A tyrosine on a loop, just past a strand, stands out in this site on the target, subunit gamma of a 2-oxoacid:ferredoxin oxidoreductase from candidate phyla bacteria. The starting design, a 93-residue minibinder, reached it with both of its helices. All structures and changes in binding described here were computed, and none was checked by experiment.

Target sequence: MYEDLLIAGFGGQGIIFAGKLLAYAALREGKQVTYFPSYGAEMRGGTANCTVIISTSSIASPIISSPKNLIVMSQPSFLKFFPRVKEGGRVILNSSLVKEELKRDKVEVIEIPANDIAEGLGSSRVANMVILGAWAKVSGAVRVDTLVQSLKDVISKDKMDLLVLNERALREGERFVKPAH

Starting binder sequence: EERRERRKELKRELNREFILSNMQAFDLLEEFIEERRERREERGGDDEEAEENEKEIMRFAQEVEMIVYYKYLKFIKIVEELLELLEEEERRQ

Here is the predicted structure of the unmutated complex.
Amino acid sequence: MYEDLLIAGFGGQGIIFAGKLLAYAALREGKQVTYFPSYGAEMRGGTANCTVIISTSSIASPIISSPKNLIVMSQPSFLKFFPRVKEGGRVILNSSLVKEELKRDKVEVIEIPANDIAEGLGSSRVANMVILGAWAKVSGAVRVDTLVQSLKDVISKDKMDLLVLNERALREGERFVKPAH
Amino acid sequence: EERRERRKELKRELNREFILSNMQAFDLLEEFIEERRERREERGGDDEEAEENEKEIMRFAQEVEMIVYYKYLKFIKIVEELLELLEEEERRQ
Repeated sequence: MYEDLLIAGFGGQGIIFAGKLLAYAALREGKQVTYFPSYGAEMRGGTANCTVIISTSSIASPIISSPKNLIVMSQPSFLKFFPRVKEGGRVILNSSLVKEELKRDKVEVIEIPANDIAEGLGSSRVANMVILGAWAKVSGAVRVDTLVQSLKDVISKDKMDLLVLNERALREGERFVKPAH
Repeated sequence: EERRERRKELKRELNREFILSNMQAFDLLEEFIEERRERREERGGDDEEAEENEKEIMRFAQEVEMIVYYKYLKFIKIVEELLELLEEEERRQ
């Protein structure tokens, strides 16, 4: 199997945290993984992004120019990265904050109201986990169960309530979307 | 057979250790960024000082990103070359 993912949004949307969690989950499944966050020069309302590549075989580079999978959490990130998505690629769009202003016939767009779902769980701060759970479900790159197991690798032990909230968010994202093909 | 399975296991372990090490480097960078921004807010400098602080943060971030990127390409290339050489030797026998 091979899945690459570019996650992009504003700083403070937990983009790097989502990428870290995904990388840990891929490692737990015994897969090859690359993890490459970028803090970018978009400091004043700029974008953050993280590239994660998961494969059962070798990975040649930790960065991608034309992603197969894109998660966009902010409007500027959508406008910047959506044109770069590979034909036949998949985009998960955070419809709470992002409008689908660009269209491409050969790119699948899945809208997830990630902030609205997260607010229903008690905190919009876990919108990143909602959308990651949805992506894992539709891509099959890692199991959502493995993402849940990996939360302890990225959340401090003395923050147990955050672990439970993030697990609920991952599960709600999983539940919101159709199964992988 | 056992050698082939052992090589696959070793490659997975090398990848794991490499990725975890890179995560630690980025964690340290995140701590640096947070500390510099918190110190700046506590002092309350002018816009010009805030801009210079952010430029310095971005310089360090770019250097860490470049170092990790270069290490990754070099590491992967060496591992792939070693595995190809070992497979070539097996074909000759």

## Trial 1: position 23

Isoleucine in place of Met23, in the binder's first helix, left the score about level and was not kept. Both hydrophobic side chains rested against the target's Lys20, Tyr24 and Tyr35, suggesting that either suited this patch.

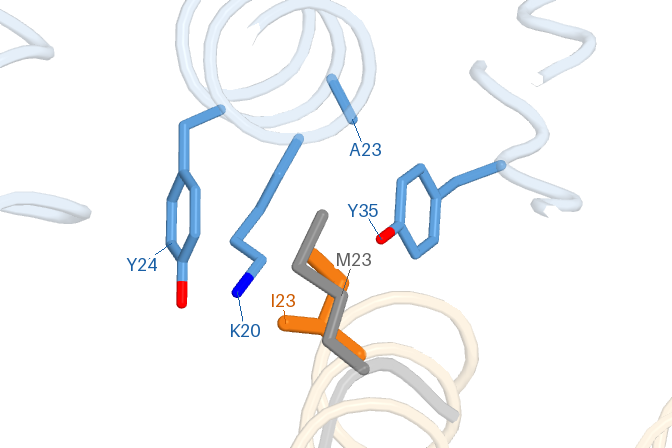
Isoleucine in place of Met23 near target Lys20, Tyr24 and Tyr35, with the old side chain gray, the new one orange and target residues blue. The close-ups each come from a single predicted structure, whose polar contacts are dashed; the text counts only contacts that most of the models share.

## Trial 2: positions 37, 51 and 61

Tyrosine in place of Arg37, arginine in place of Glu51 and glutamine in place of Ala61 were together inferior by the score, and were dropped. Tyr37 gained contacts with target Gly45 and Gly46, while position 51 lost a marginal one with target Arg44. Gln61 hydrogen-bonded to target Ser38 and the Tyr39 backbone, where binder Glu65 lost its bond. No single mutation could be blamed.

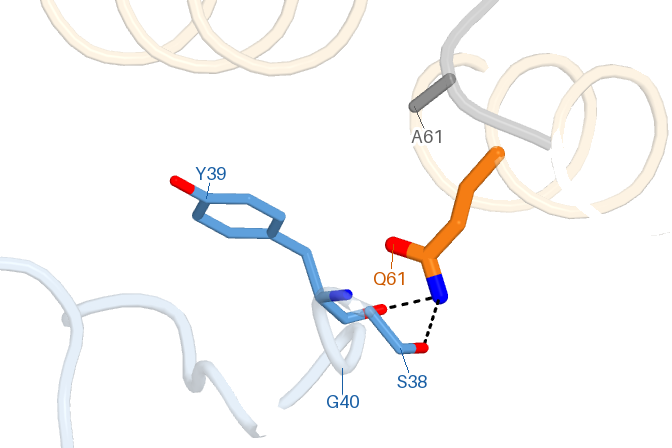
Glutamine in place of Ala61, with target Ser38, Tyr39 and Gly40.

## Trial 3: position 1

Methionine in place of Glu1 made no real difference to the score, so the starting design stayed. Neither residue at the binder's tip made steady contact with the target.

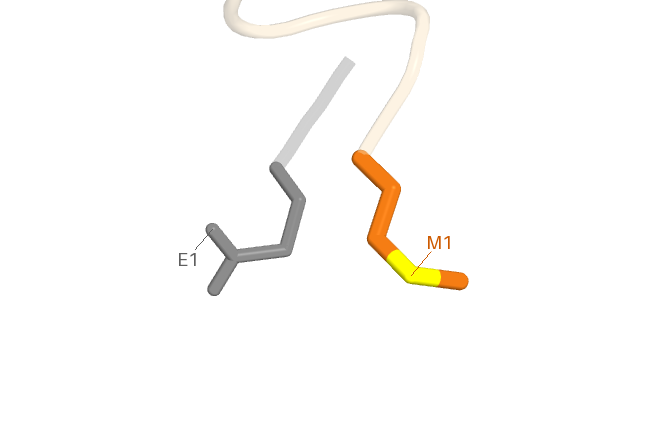
Methionine in place of Glu1, with no target residue close enough to draw.

## Trial 4: position 65

Arginine in place of Glu65, in the second helix, was superior by the score and gave the best design so far. Glutamate had hydrogen-bonded to the target's Tyr39 backbone. Arginine instead lay against target Phe36 and Ser38 and bonded to the Pro37 backbone. Its long side chain probably helped by both covering surface and donating a hydrogen bond to a carbonyl.

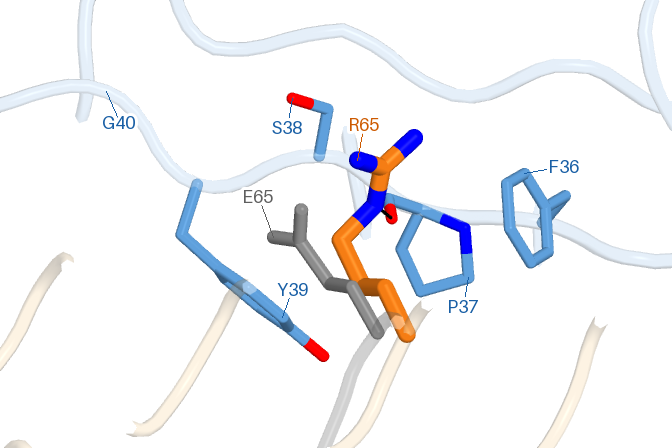
Arginine in place of Glu65, with target Phe36 through Gly40.

## Trial 5: position 61

Glutamine in place of Ala61, alone this time, scored on a par with the best design so far and was set aside. Alanine had only grazed target Tyr39; glutamine touched it and Ser38 and bonded to the Tyr39 backbone. Binder Glu30, however, lost its links to target Lys20 and Tyr39, perhaps cancelling the gain.

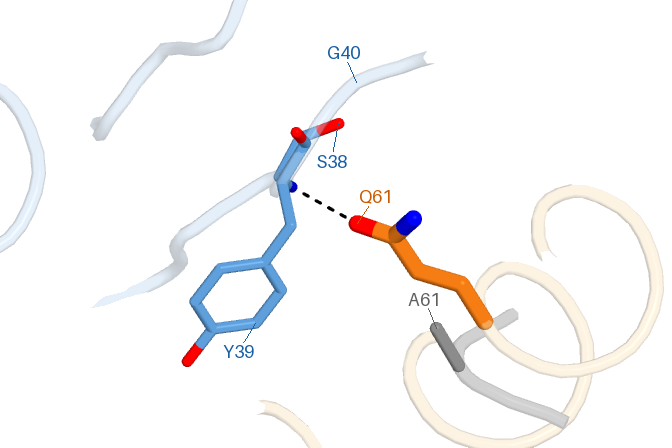
Glutamine in place of Ala61, beside target Ser38 and Tyr39.

## Trial 6: position 37

By the score, tyrosine in place of Arg37 was inferior, and arginine stayed. A salt bridge with target Glu42 gave way to contact with target Arg44. The lost charge pairing may have mattered, though Arg37 had no such bridge to lose in trial 2.

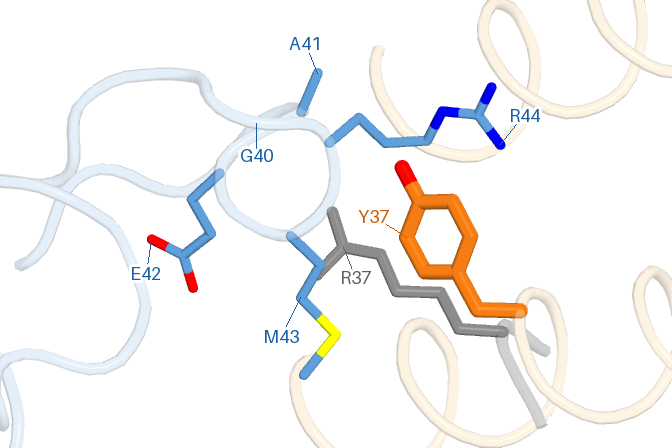
Tyrosine in place of Arg37, with target Gly40 through Arg44.

## Trial 7: position 22

Alanine in place of Asn22, in the first helix, was far inferior by the score and was discarded. The variant could not be placed reliably on the target. Asn22 had made no steady contact there, so the contacts offered no explanation.

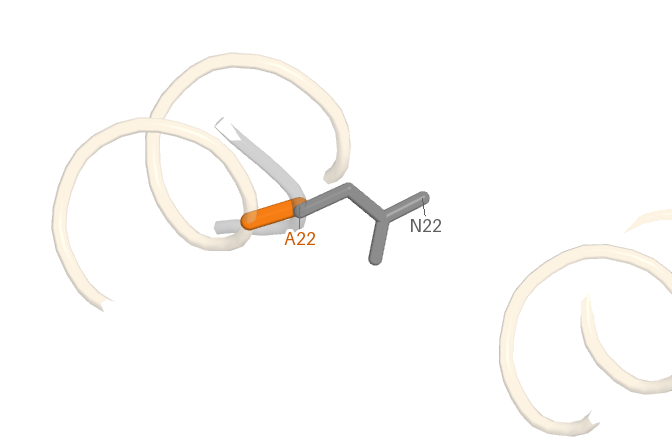
Alanine in place of Asn22, with no target residue within drawing range.

## Trial 8: position 58

Isoleucine in place of Met58, in the second helix, proved far inferior by the score, yielded no trustworthy complex and was rejected. Methionine had lain along the target's Tyr39, Gly40 and Ala41. A flexible, unbranched chain may follow this loop better than one branched near the backbone.

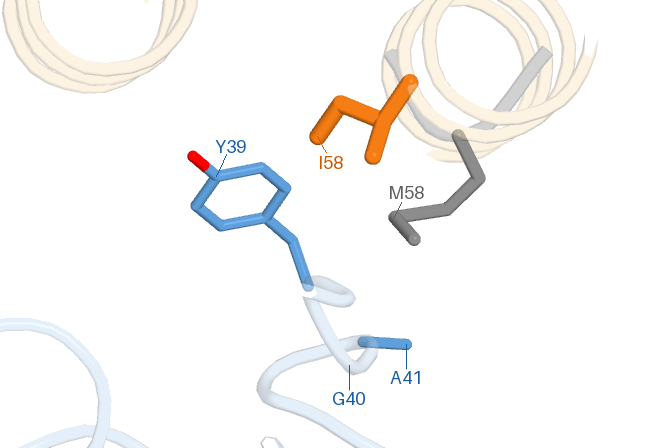
Isoleucine in place of Met58, laid onto the earlier design's pose, with target Tyr39, Gly40 and Ala41.

## Trial 9: positions 10, 41 and 51

Glutamate in place of Leu10, arginine in place of Glu41 and arginine in place of Glu51 made a design far inferior by the score, and none was kept. Its placement was uncertain. Previously, Leu10 had no steady target contact, Glu41 sat near the like-charged target Glu42, and Glu51 formed a salt bridge with target Arg44. Their effects could not be separated.

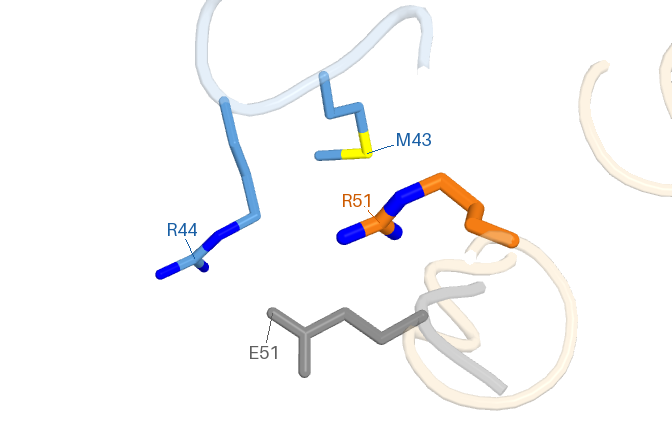
Arginine in place of Glu51, laid onto the earlier design's pose, with target Met43 and Arg44.

## Trial 10: positions 22, 33 and 61

Alanine in place of Asn22, methionine in place of Ile33 and glutamine in place of Ala61 were jointly superior by the score, and all were carried forward. Ala22 made no steady target contact, Met33 took over isoleucine's contact with target Tyr39, and Gln61 touched that tyrosine and bonded to its backbone. Binder Phe26 gained a backbone hydrogen bond to it too, while Glu30 again lost its polar links.

Enclosing Tyr39 more closely may have helped, but methionine was never tested alone, so the credit belonged to the combination. Ala22, so damaging by itself, was tolerated here.

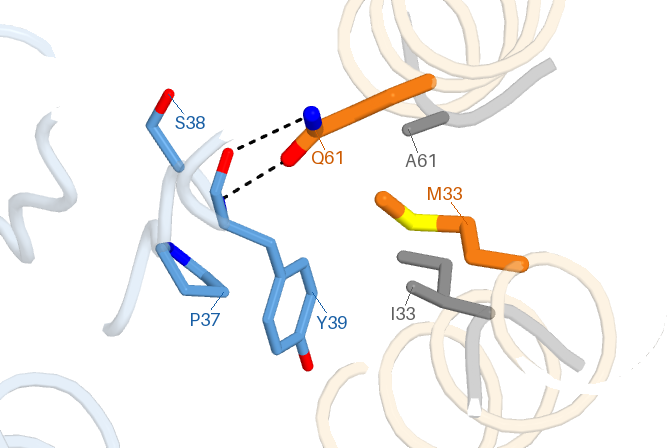
Glutamine in place of Ala61 and methionine in place of Ile33, with target Pro37, Ser38 and Tyr39.

## Trial 11: positions 26, 27 and 54

Tyrosine in place of Phe26, tyrosine in place of Asp27 and leucine in place of Glu54 came out far inferior by the score and were abandoned. No dependable complex emerged. Phe26 had covered target Tyr35, Phe36 and Pro37; Asp27 had paired with target Lys20; and Glu54 had touched target Ala41 and Met43 and bonded to the Glu42 backbone. Disturbing any of these could have been responsible.

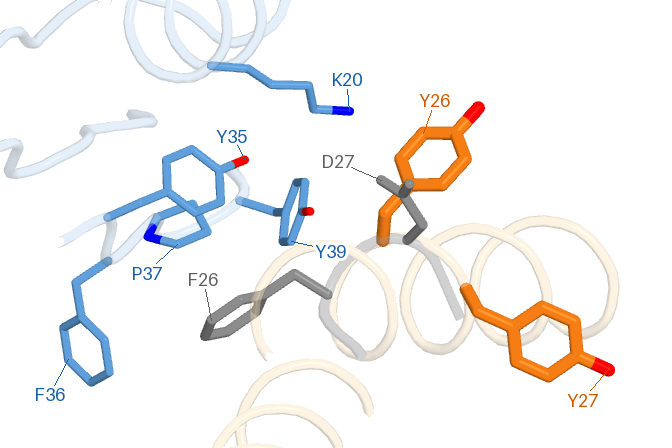
Tyrosines in place of Phe26 and Asp27, laid onto the earlier design's pose, with target Lys20, Tyr35, Phe36, Pro37 and Tyr39.

## Trial 12: position 11

With serine in place of Lys11, in the first helix, the binder was superior by the score and became the best design so far. Lysine had touched target Gln32 and hydrogen-bonded to target Ser58. Serine bonded to Gln32 instead, and binder Tyr72 gained contact with target Ile59. The smaller polar residue may have let this end settle closer.

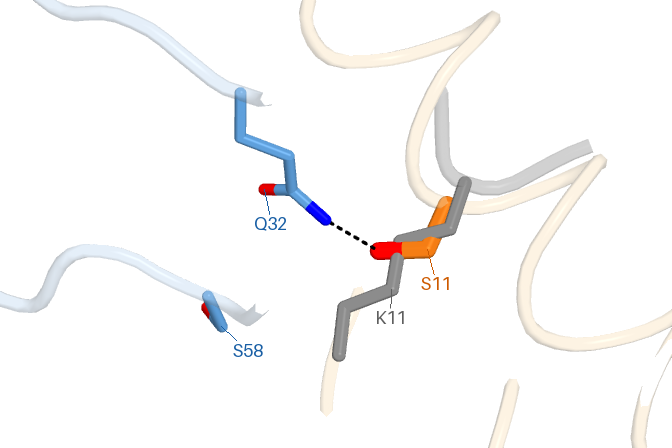
Serine in place of Lys11, with target Gln32 and Ser58.

## Trial 13: position 51

Arginine in place of Glu51 scored much the same and was not adopted. Contact with target Met43 survived, while the salt bridge to target Arg44 disappeared, suggesting that the bridge contributed little in this design.

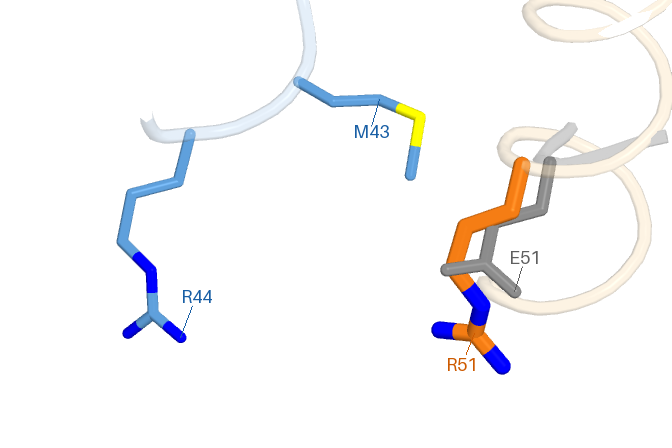
Arginine in place of Glu51, beside target Met43 and Arg44.

## Trial 14: position 80

The score hardly moved with aspartate in place of Glu80, and glutamate remained. Shortening this second-helix side chain gave up only a glancing contact with target Ser58.

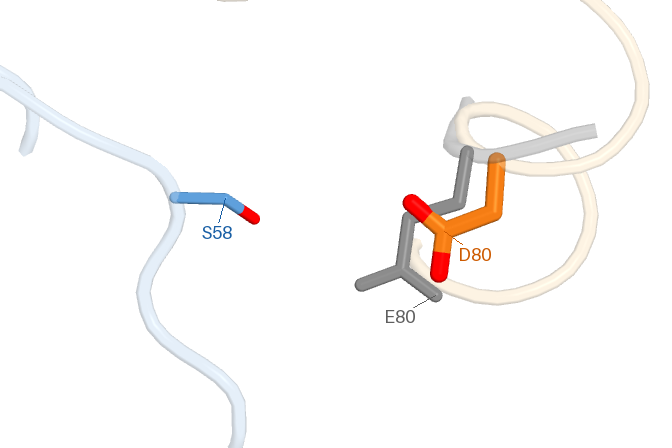
Aspartate in place of Glu80, with target Ser58.

## Trial 15: position 76

Lysine in place of Ile76 was roughly equal by the score and was not retained. Isoleucine had skimmed target Ser58, Ile59 and Ala60. Lysine leaned on the last two, but binder Tyr72 lost its contact with Ile59, possibly an even trade.

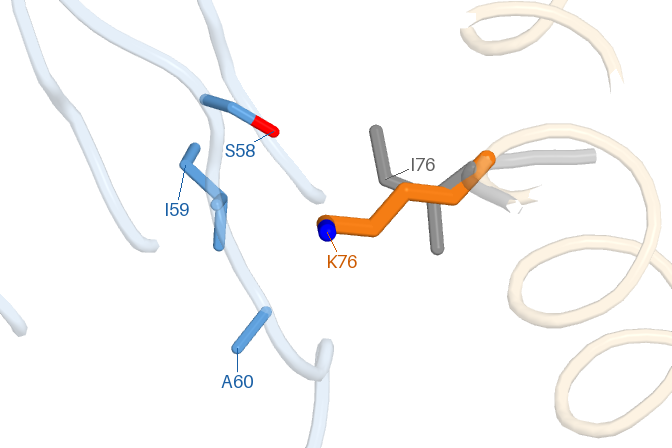
Lysine in place of Ile76, with target Ser58, Ile59 and Ala60.

## Trial 16: position 16

Leucine in place of Arg16, in the first helix, was far inferior by the score, so arginine stayed. Both touched target Leu27. Elsewhere contacts shifted, with binder Leu20 leaving Leu27 and binder Phe26 losing its backbone bond to target Tyr39. The helix may have shifted, though these changes did not clearly explain so large a drop.

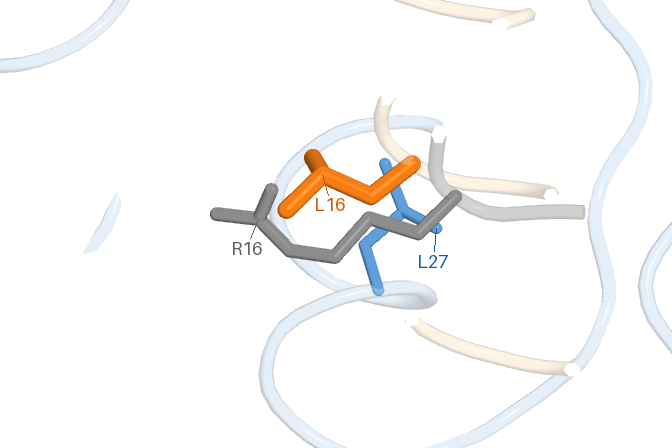
Leucine in place of Arg16, with target Leu27.

## What the target wants

The best design overall came from trial 12 and carried Ser11, Ala22, Met33, Gln61 and Arg65. It was far superior to the start by the score, with a confidently predicted interface.

Final binder sequence: EERRERRKELSRELNREFILSAMQAFDLLEEFMEERRERREERGGDDEEAEENEKEIMRFQQEVRMIVYYKYLKFIKIVEELLELLEEEERRQ

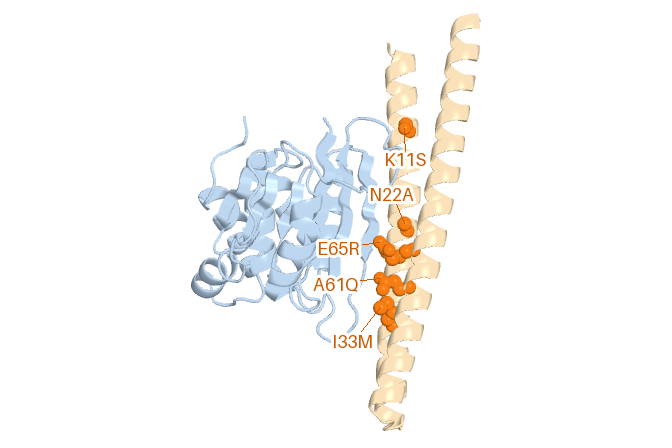
The final complex, with the target pale blue, the binder pale orange and side chains differing from the start as orange spheres.

The predictions favored surrounding target Tyr39 with binder Leu29, Glu30, Met33 and Gln61, with flexible Met58 along the adjoining loop. Hydrophobic and aromatic residues carried much of the remaining interface: Leu20 and Met23 against target Tyr24, Phe26 over target Tyr35 to Pro37, and Tyr69 and Tyr72 at target Pro62. The clearest single gains came from arginine at 65, reaching the target's Pro37 backbone, and a small polar serine at 11, facing target Gln32.

The predictions also favored keeping arginine at 16 and 37, and avoiding leucine at 16, tyrosine at 37, isoleucine at 58 and alanine at 22 on its own. Phe26, Asp27 and Glu54 were safest left in place, although they were only changed together. Positions 1, 23, 51, 76 and 80 tolerated the single mutations tried, without a predicted gain in binding.